# Fitting a nanobody to a nucleotidyltransferase domain

The site on this polymerase beta nucleotidyltransferase domain-containing protein, from the Bacteroidota/Chlorobiota group, posed a mixed chemical problem. A hydrophobic helix lay beside acidic side chains, an exposed strand and polar loops, so a nanobody had to bury carbon without stranding polar groups. All structures and binding effects described here were computed, not measured.

Target sequence: MILSDTEKENIIRVISRKIDGRLKIFIYGSRIRNIASKESDIDILILSEKTISNEAIRKIKIELSESLGGTKIDIVQSTFDSKSPFVQLIEDDAVLIWERT

Starting nanobody: QVQLVETGGGLVQAGGSLRLSCAASGNIFDIYYIGWFRQAPGKQRELVAAIRGEYIRLYADSVKGRFTISRDNTKGSVYLQMNSLKPEDTAVYYCAAIRASNLNALDIYWGRGTQVTVSS

The two are predicted to dock like this:
């Protein structure tokens, strides 16, 4: 996975302090396939207890992009009770970097 | 509205190949993923592959290594190359366009579907 420990810690801190309850944070896409550069997009899946508002997602993206040198941040979100077929496929290709019970 | 047209289905022997095409038109600027779903008789519709941007390509375990999703940047068409086909791949295949990054509130546009039949 092409993310430093400092970058992972920043991602975890920014997301986890804005979201209450059960939470999982995953990285997927080019960063986990070792085909990315440090300028490549960071693709994040968030699983949370409740749906996260679009405003909160936008604020998280801005703060992460700024803390990570202007890197483009993409976030898909779902809840733990979701029946969306995309959640399973993304999760199968993703690396869990942090969770809170 | 988004309109999706699938082509390329048909009858093929096991071990053979087919290439499905999906042409999207209409209000396509905010499409987030394009995916291929399939539905076999008596089964639920299942997502088999999805594409977003240059690097995101997702596959169900049942098709990994055999199916490849791709996009023609000049035409905007999405393709599903299906190799080493098995009788269990027999299904109606649907192209789908997904507008939302909130996966609880999916906004899915469906094509009409194209039949793929794999005979033993």
């Amino acid at each position: 996975m092409i993310l430093s420990d400092t970058e992972k810690e920043n991602i975890i801190r920014v997301i986890s302090r804005k979201i209450d309850g059960r939470l999982k944070i995953f990285i997927y896409g080019s960063r986990i396939r070792n085909i990315a550069s440090k300028e490549s997009d960071i693709d994040i899946l968030i699983l949370s207890e409740k749906t996260i508002s679009n405003e909160a997602i936008r604020k998280i993206k801005i703060e992460l992009s700024e803390s990570l040198g202007g890197t483009k941040i993409d976030i898909v979100q779902s809840t733990f009770d979701s029946k969306s077929p995309f959640v399973q496929l993304i999760e199968d290709d993703a690396v869990l970097i942090w969770e809170r019970t | 509205q988004v309109q999706l047209v699938e082509t390329g289905g048909g009858l093929v022997q096991a071990g053979g190949s087919l290439r499905l095409s999906c042409a999207a038109s209409g209000n396509i600027f905010d499409i987030y993923y394009i995916g291929w779903f399939r539905q076999a008789p008596g089964k639920q519709r299942e997502l088999v592959a999805a594409i977003r941007g240059e690097y995101i390509r997702l596959y169900a375990d049942s098709v990994k290594g055999r199916f490849t999703i791709s996009r023609d940047n000049t035409k905007g068409s999405v393709y599903l190359q299906m190799n080493s086909l098995k009788p269990e791949d027999t299904a109606v295949y649907y192209c789908a366009a997904i507008r939302a990054s909130n996966l609880n509130a999916l906004d899915i546009y469906w094509g009409r579907g194209t039949q793929v039949t794999v005979s033993s």

Numbering runs sequentially along each chain, without an antibody scheme. Every substitution was made in the binder, on the current lead, beginning with the starting nanobody.

## R52K

Arg52 in CDR2 formed salt bridges with target Asp43 and Asp74. With lysine, computed binding held about level, and the lead was kept. Lys52 preserved both bridges, suggesting that either cation suited this acidic pair, although binder Tyr55 lost its backbone hydrogen bond to target Arg33.

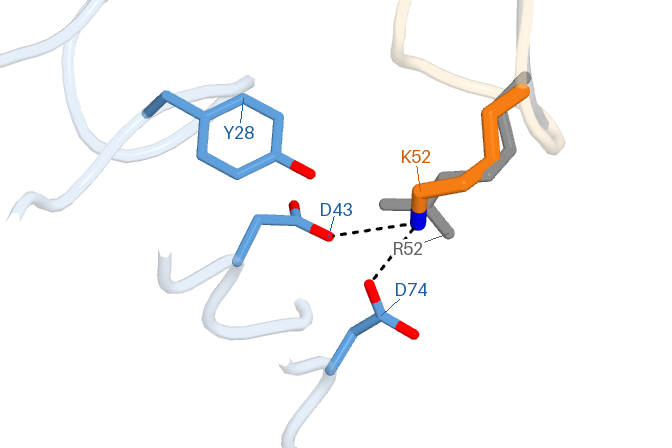
R52K near target Tyr28, Asp43 and Asp74, with the old side chain gray, the new one orange and target residues blue. Each close-up shows one of several predicted models, with close polar atoms joined by dashes; the text follows the consensus of the predictions, so the two can differ.

## Y32K

Tyr32 in CDR1 hydrogen-bonded to target Asp74 and rested against it and Val76. Lysine sent computed binding down, and the pose became uncertain. A flexible cation probably could not replace the ring's packing, even near an acid.

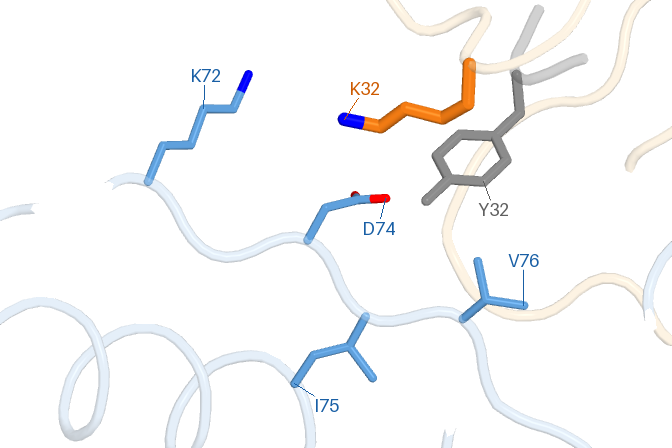
Y32K beside target Lys72, Asp74 and Val76.

## Y33T/Y55L/I56T/N104S

Binder Tyr33 touched target Tyr28 and Phe86; Tyr55 met Ser30, Arg33 and Ile35; Ile56 met Tyr28 and Asp43; and Asn104 hydrogen-bonded to Ser78 and Thr79. Computed binding went down sharply, with no reliable pose. Shrinking side chains in all three loops may have removed too much surface, but no single substitution could be blamed.

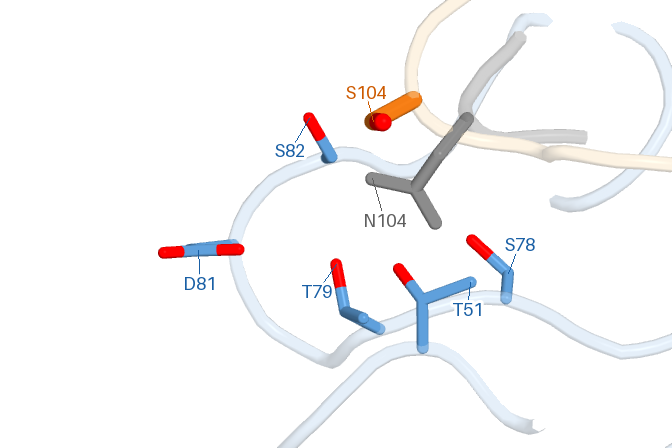
N104S near target Ser78, Thr79 and Ser82.

## L103V

Leu103 in CDR3 nestled against target Val76, Phe86 and Val87, while its backbone hydrogen-bonded to that of Gln77. Valine brought computed binding far down and left the placement unresolved. Shorter and branched nearer the backbone, it probably could not fill the same hydrophobic space.

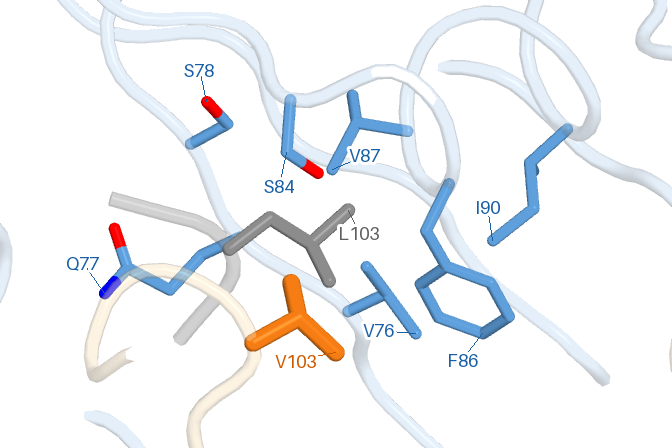
L103V among target Val76, Gln77, Phe86 and Val87.

## I56R

Ile56 in CDR2 lay against target Tyr28 and Asp43. With arginine, computed binding dropped steeply, and no dependable complex emerged. Despite the nearby acid, this space seemed to prefer a compact hydrophobic group.

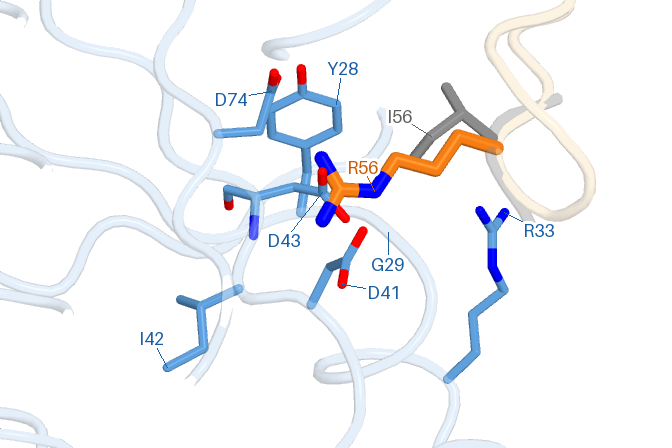
I56R overlaid on the earlier pose, near target Tyr28, Asp41 and Asp43.

## Y33S/Y55W/I98V/N104P

Binder Tyr33 and Ile98 both contacted target Phe86, Tyr55 lay against Ser30 and Ile35, and Asn104 engaged Ser78 and Thr79. Computed binding went down heavily, and the pose was doubtful. Thinner packing around Phe86 and proline's inability to donate hydrogen bonds were plausible causes, though inseparable here.

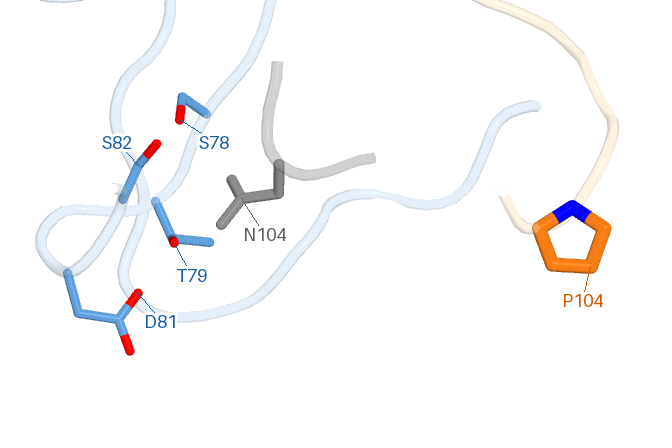
N104P overlaid on the earlier pose, near target Ser78 and Thr79.

## S101Q

Ser101 in CDR3 paired backbone to backbone with target Gln77. Glutamine left computed binding essentially unchanged and was not carried forward. It kept that pairing and added a hydrogen bond to target Lys61, which perhaps only repaid the cost of ordering a longer side chain.

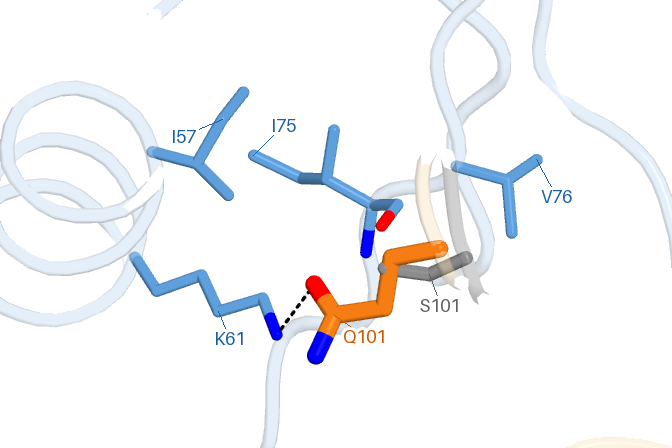
S101Q near target Lys61, Ile75 and Val76.

## Y33K

Tyr33 in CDR1 hydrogen-bonded to target Tyr28 and leaned on Phe86. Computed binding went far down with lysine, and the nanobody could not be placed with confidence. The substitution probably traded aromatic packing for a charge in hydrophobic surroundings.

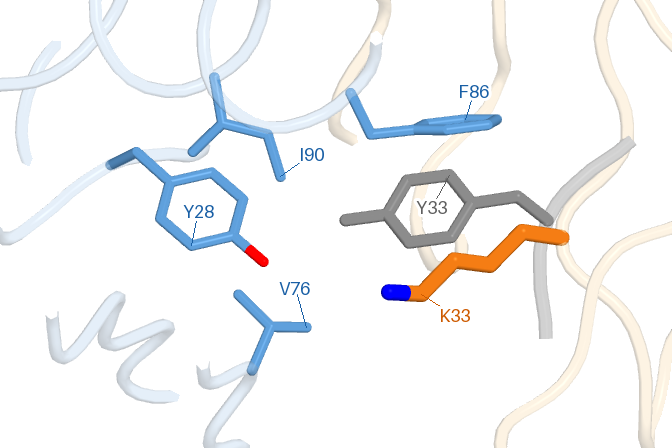
Y33K overlaid on the earlier pose, among target Tyr28, Phe86 and Ile90.

## N104D

Asn104 in CDR3 hydrogen-bonded to target Ser78 and to the side chain and backbone of Thr79. Aspartate raised computed binding, and this design became the current lead. Asp104 kept those bonds and added one to target Ser82, while the backbone of binder Leu103 gained one to Ser84. A carboxylate, being a strong acceptor, probably suited this cluster of hydroxyls better than an amide.

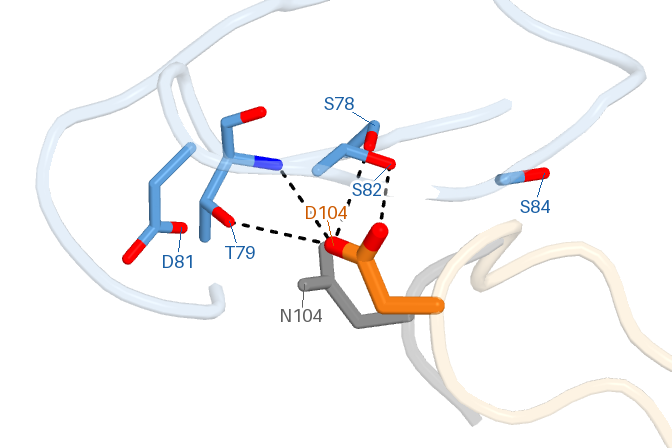
N104D among target Ser78, Thr79, Ser82 and Ser84.

## A105P

Ala105 in CDR3 had no persistent contact with the target. With proline, computed binding went down. Pro105 also stayed clear, but neighboring Asp104 lost its contacts with target Ser78 and the Thr79 backbone, suggesting that the rigid ring had shifted the loop.

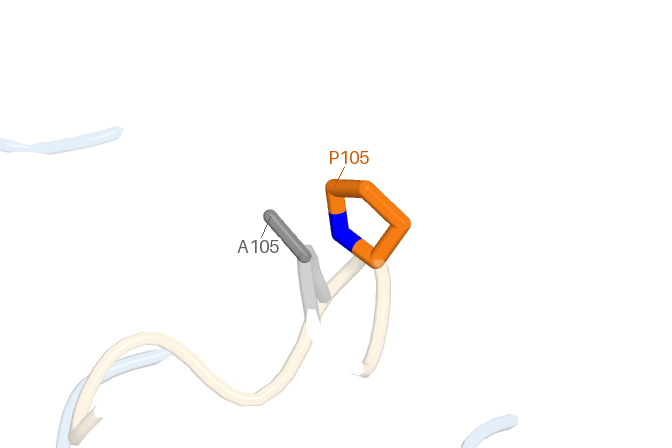
A105P, with no target residue close enough to be drawn.

## L106I

Leu106 in CDR3 rested on target Phe86. Its isomer sent computed binding down markedly. Ile106 only grazed target Ser84 and Phe86, and binder Tyr55 lost contact with target Ile35. These changes hardly explained so large a fall; branching near the backbone may have strained CDR3.

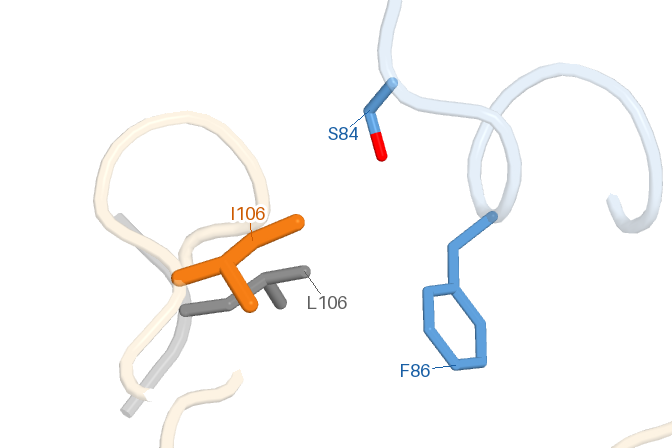
L106I beside target Ser84 and Phe86.

## Y33F/I34M/R52K/Y55R

Binder Tyr33 contacted target Tyr28 and Phe86, while Ile34 had no regular partner. Arg52 bridged target Asp43 and Asp74 but sat near the like charge of Lys72, and Tyr55 lay against Ser30 and Ile35. Computed binding went up, and all four substitutions entered the current lead.

Phe33 packed against target Val76 and Phe86. Lys52 kept the salt bridges and now hydrogen-bonded to Tyr28, as Tyr33 had done. Met34 remained out of contact, and Arg55 only brushed target Ser40. Dividing the hydrophobic and polar roles between Phe33 and Lys52 may have helped, but R52K alone had been neutral and the other substitutions were not isolated.

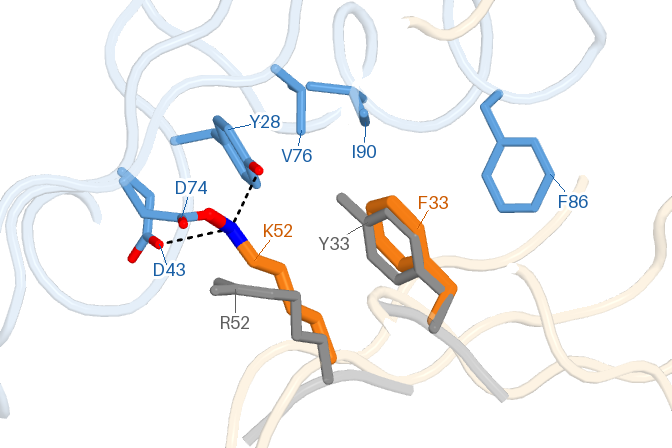
Y33F and R52K among target Tyr28, Asp43, Asp74, Val76 and Phe86.

## Y32F/R57Y/I98L/D104G

In the current lead, binder Tyr32 skimmed target Lys61 and the Asp74–Val76 strand, and Arg57 grazed Asp93. Ile98 contacted Phe86, and Asp104 bonded to Ser78, Thr79 and Ser82. Computed binding fell a long way, leaving no trustworthy pose. Losing the carboxylate was a likely contributor, although the other substitutions could have shared responsibility.

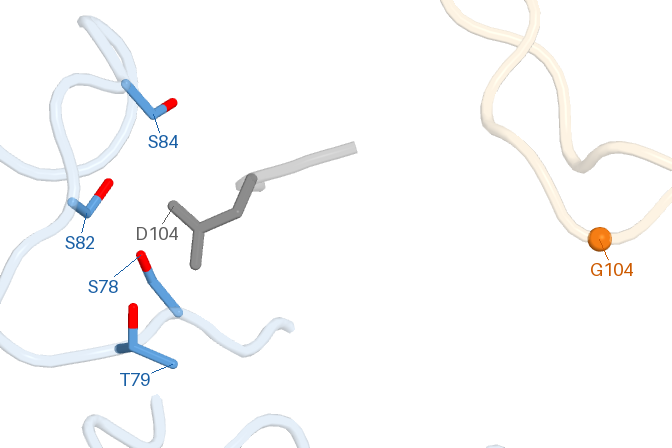
D104G overlaid on the earlier pose, near target Ser78, Thr79 and Ser82.

## L106A

Leu106 still rested on target Phe86. Alanine took computed binding up, giving a new current lead. Ala106 made no lasting contact, but binder Tyr32 regained its hydrogen bond to target Asp74 and its packing on Asp74 and Val76. Binder Asp61 no longer sat near the like charge of target Asp92, while Ile56 lost packing with Asp43, and Leu103 with Gln77. Given the isoleucine result, a small, unbranched residue probably let the nanobody settle more comfortably.

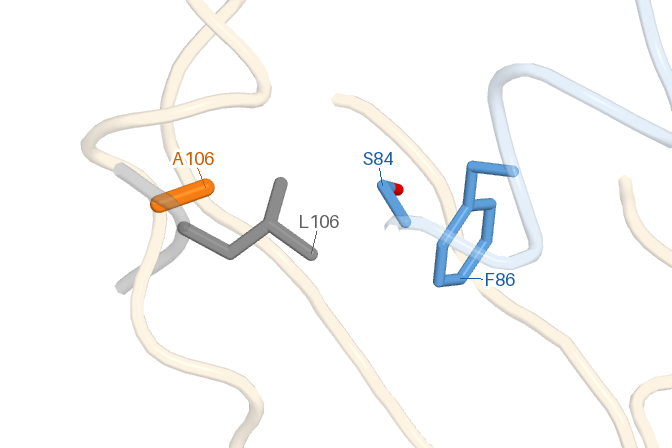
L106A beside target Ser84 and Phe86.

## K52H/L58F/S101N/N102Q

Binder Lys52 engaged target Tyr28, Asp43 and Asp74; Leu58 lay on Leu89, Ile90 and Asp93; and Ser101 and Asn102 met Gln77. Computed binding went down substantially. Phe58 additionally reached target Tyr28, Asn101 the Ile75 backbone and Gln102 Thr51. His52 touched Tyr28 and hydrogen-bonded to Asp74 but formed no salt bridges. The lost charge may have outweighed the added contacts, though it was not tested alone.

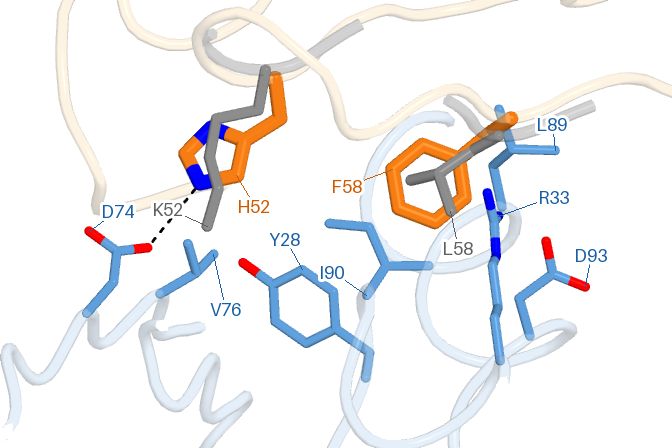
L58F and K52H near target Tyr28, Asp74, Leu89 and Ile90.

## I56R

Ile56 now lay against target Tyr28 and Gly29. In this background, arginine lowered computed binding, less severely than before. Arg56 retained that packing and formed a salt bridge with target Asp43, but binder Arg57 lost its backbone hydrogen bond to target Arg33. Accommodating a long, charged side chain apparently cost more than the bridge returned.

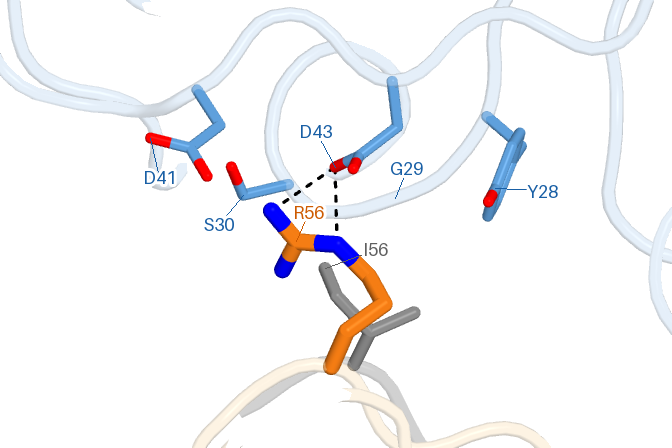
I56R near target Tyr28, Gly29 and Asp43.

## F33Y/Y59S/S101G/N102I

Binder Phe33 packed against target Phe86 and Ile90, Tyr59 lightly touched Leu89, and Ser101 and Asn102 adjoined Gln77. Computed binding went down sharply, and the pose was indeterminate. Earlier leads had tolerated Tyr33, so a disturbed CDR3 backbone pairing was a plausible cause, but the substitutions could not be disentangled.

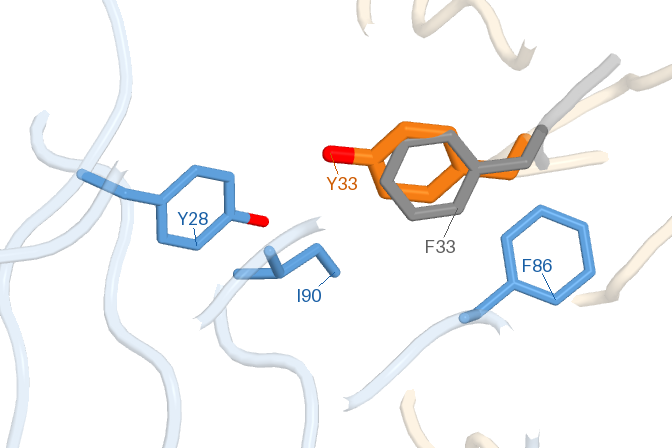
F33Y among target Tyr28, Phe86 and Ile90.

## What the target asks of a binder

The best design carried Y33F/I34M/R52K/Y55R/N104D/L106A. Its computed binding was far above that of the starting nanobody, and its interface was confidently predicted.

Final nanobody: QVQLVETGGGLVQAGGSLRLSCAASGNIFDIYFMGWFRQAPGKQRELVAAIKGERIRLYADSVKGRFTISRDNTKGSVYLQMNSLKPEDTAVYYCAAIRASNLDAADIYWGRGTQVTVSS

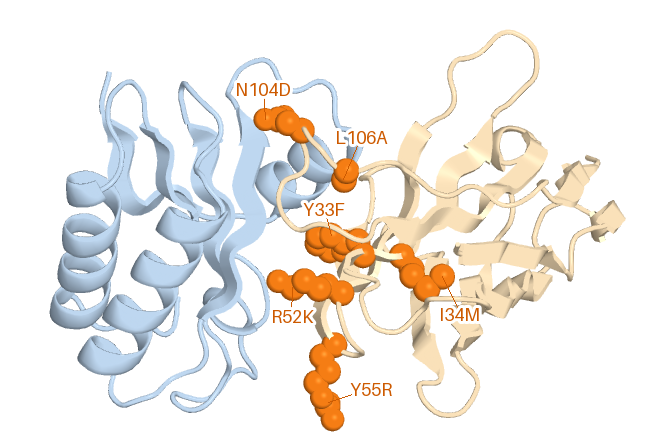
The final complex, with the target pale blue, the binder pale orange and side chains that differ from the start as orange spheres.

The predictions favored hydrophobic cover for target Phe86 and its helix, supplied by an aromatic ring at binder position 33 and leucine at 103, together with Phe37, Leu47, Ala50, Leu58 and Ile98. Around this core, they favored binder Tyr32 against target Asp74 and Val76, a cation at 52 for Asp43 and Asp74, and compact Ile56 against Tyr28. In CDR3, the preferred arrangement paired the backbone at 101 and 103 with target Gln77, offered aspartate at 104 to Ser78 and Thr79, and kept alanine at 105 and 106.

The predictions disfavored lysine at binder positions 32 and 33, arginine at 56, valine at 103, proline at 105 and isoleucine at 106. An added contact was no guarantee of better computed binding, and side chains appeared to do best when they matched their surroundings without displacing their neighbors.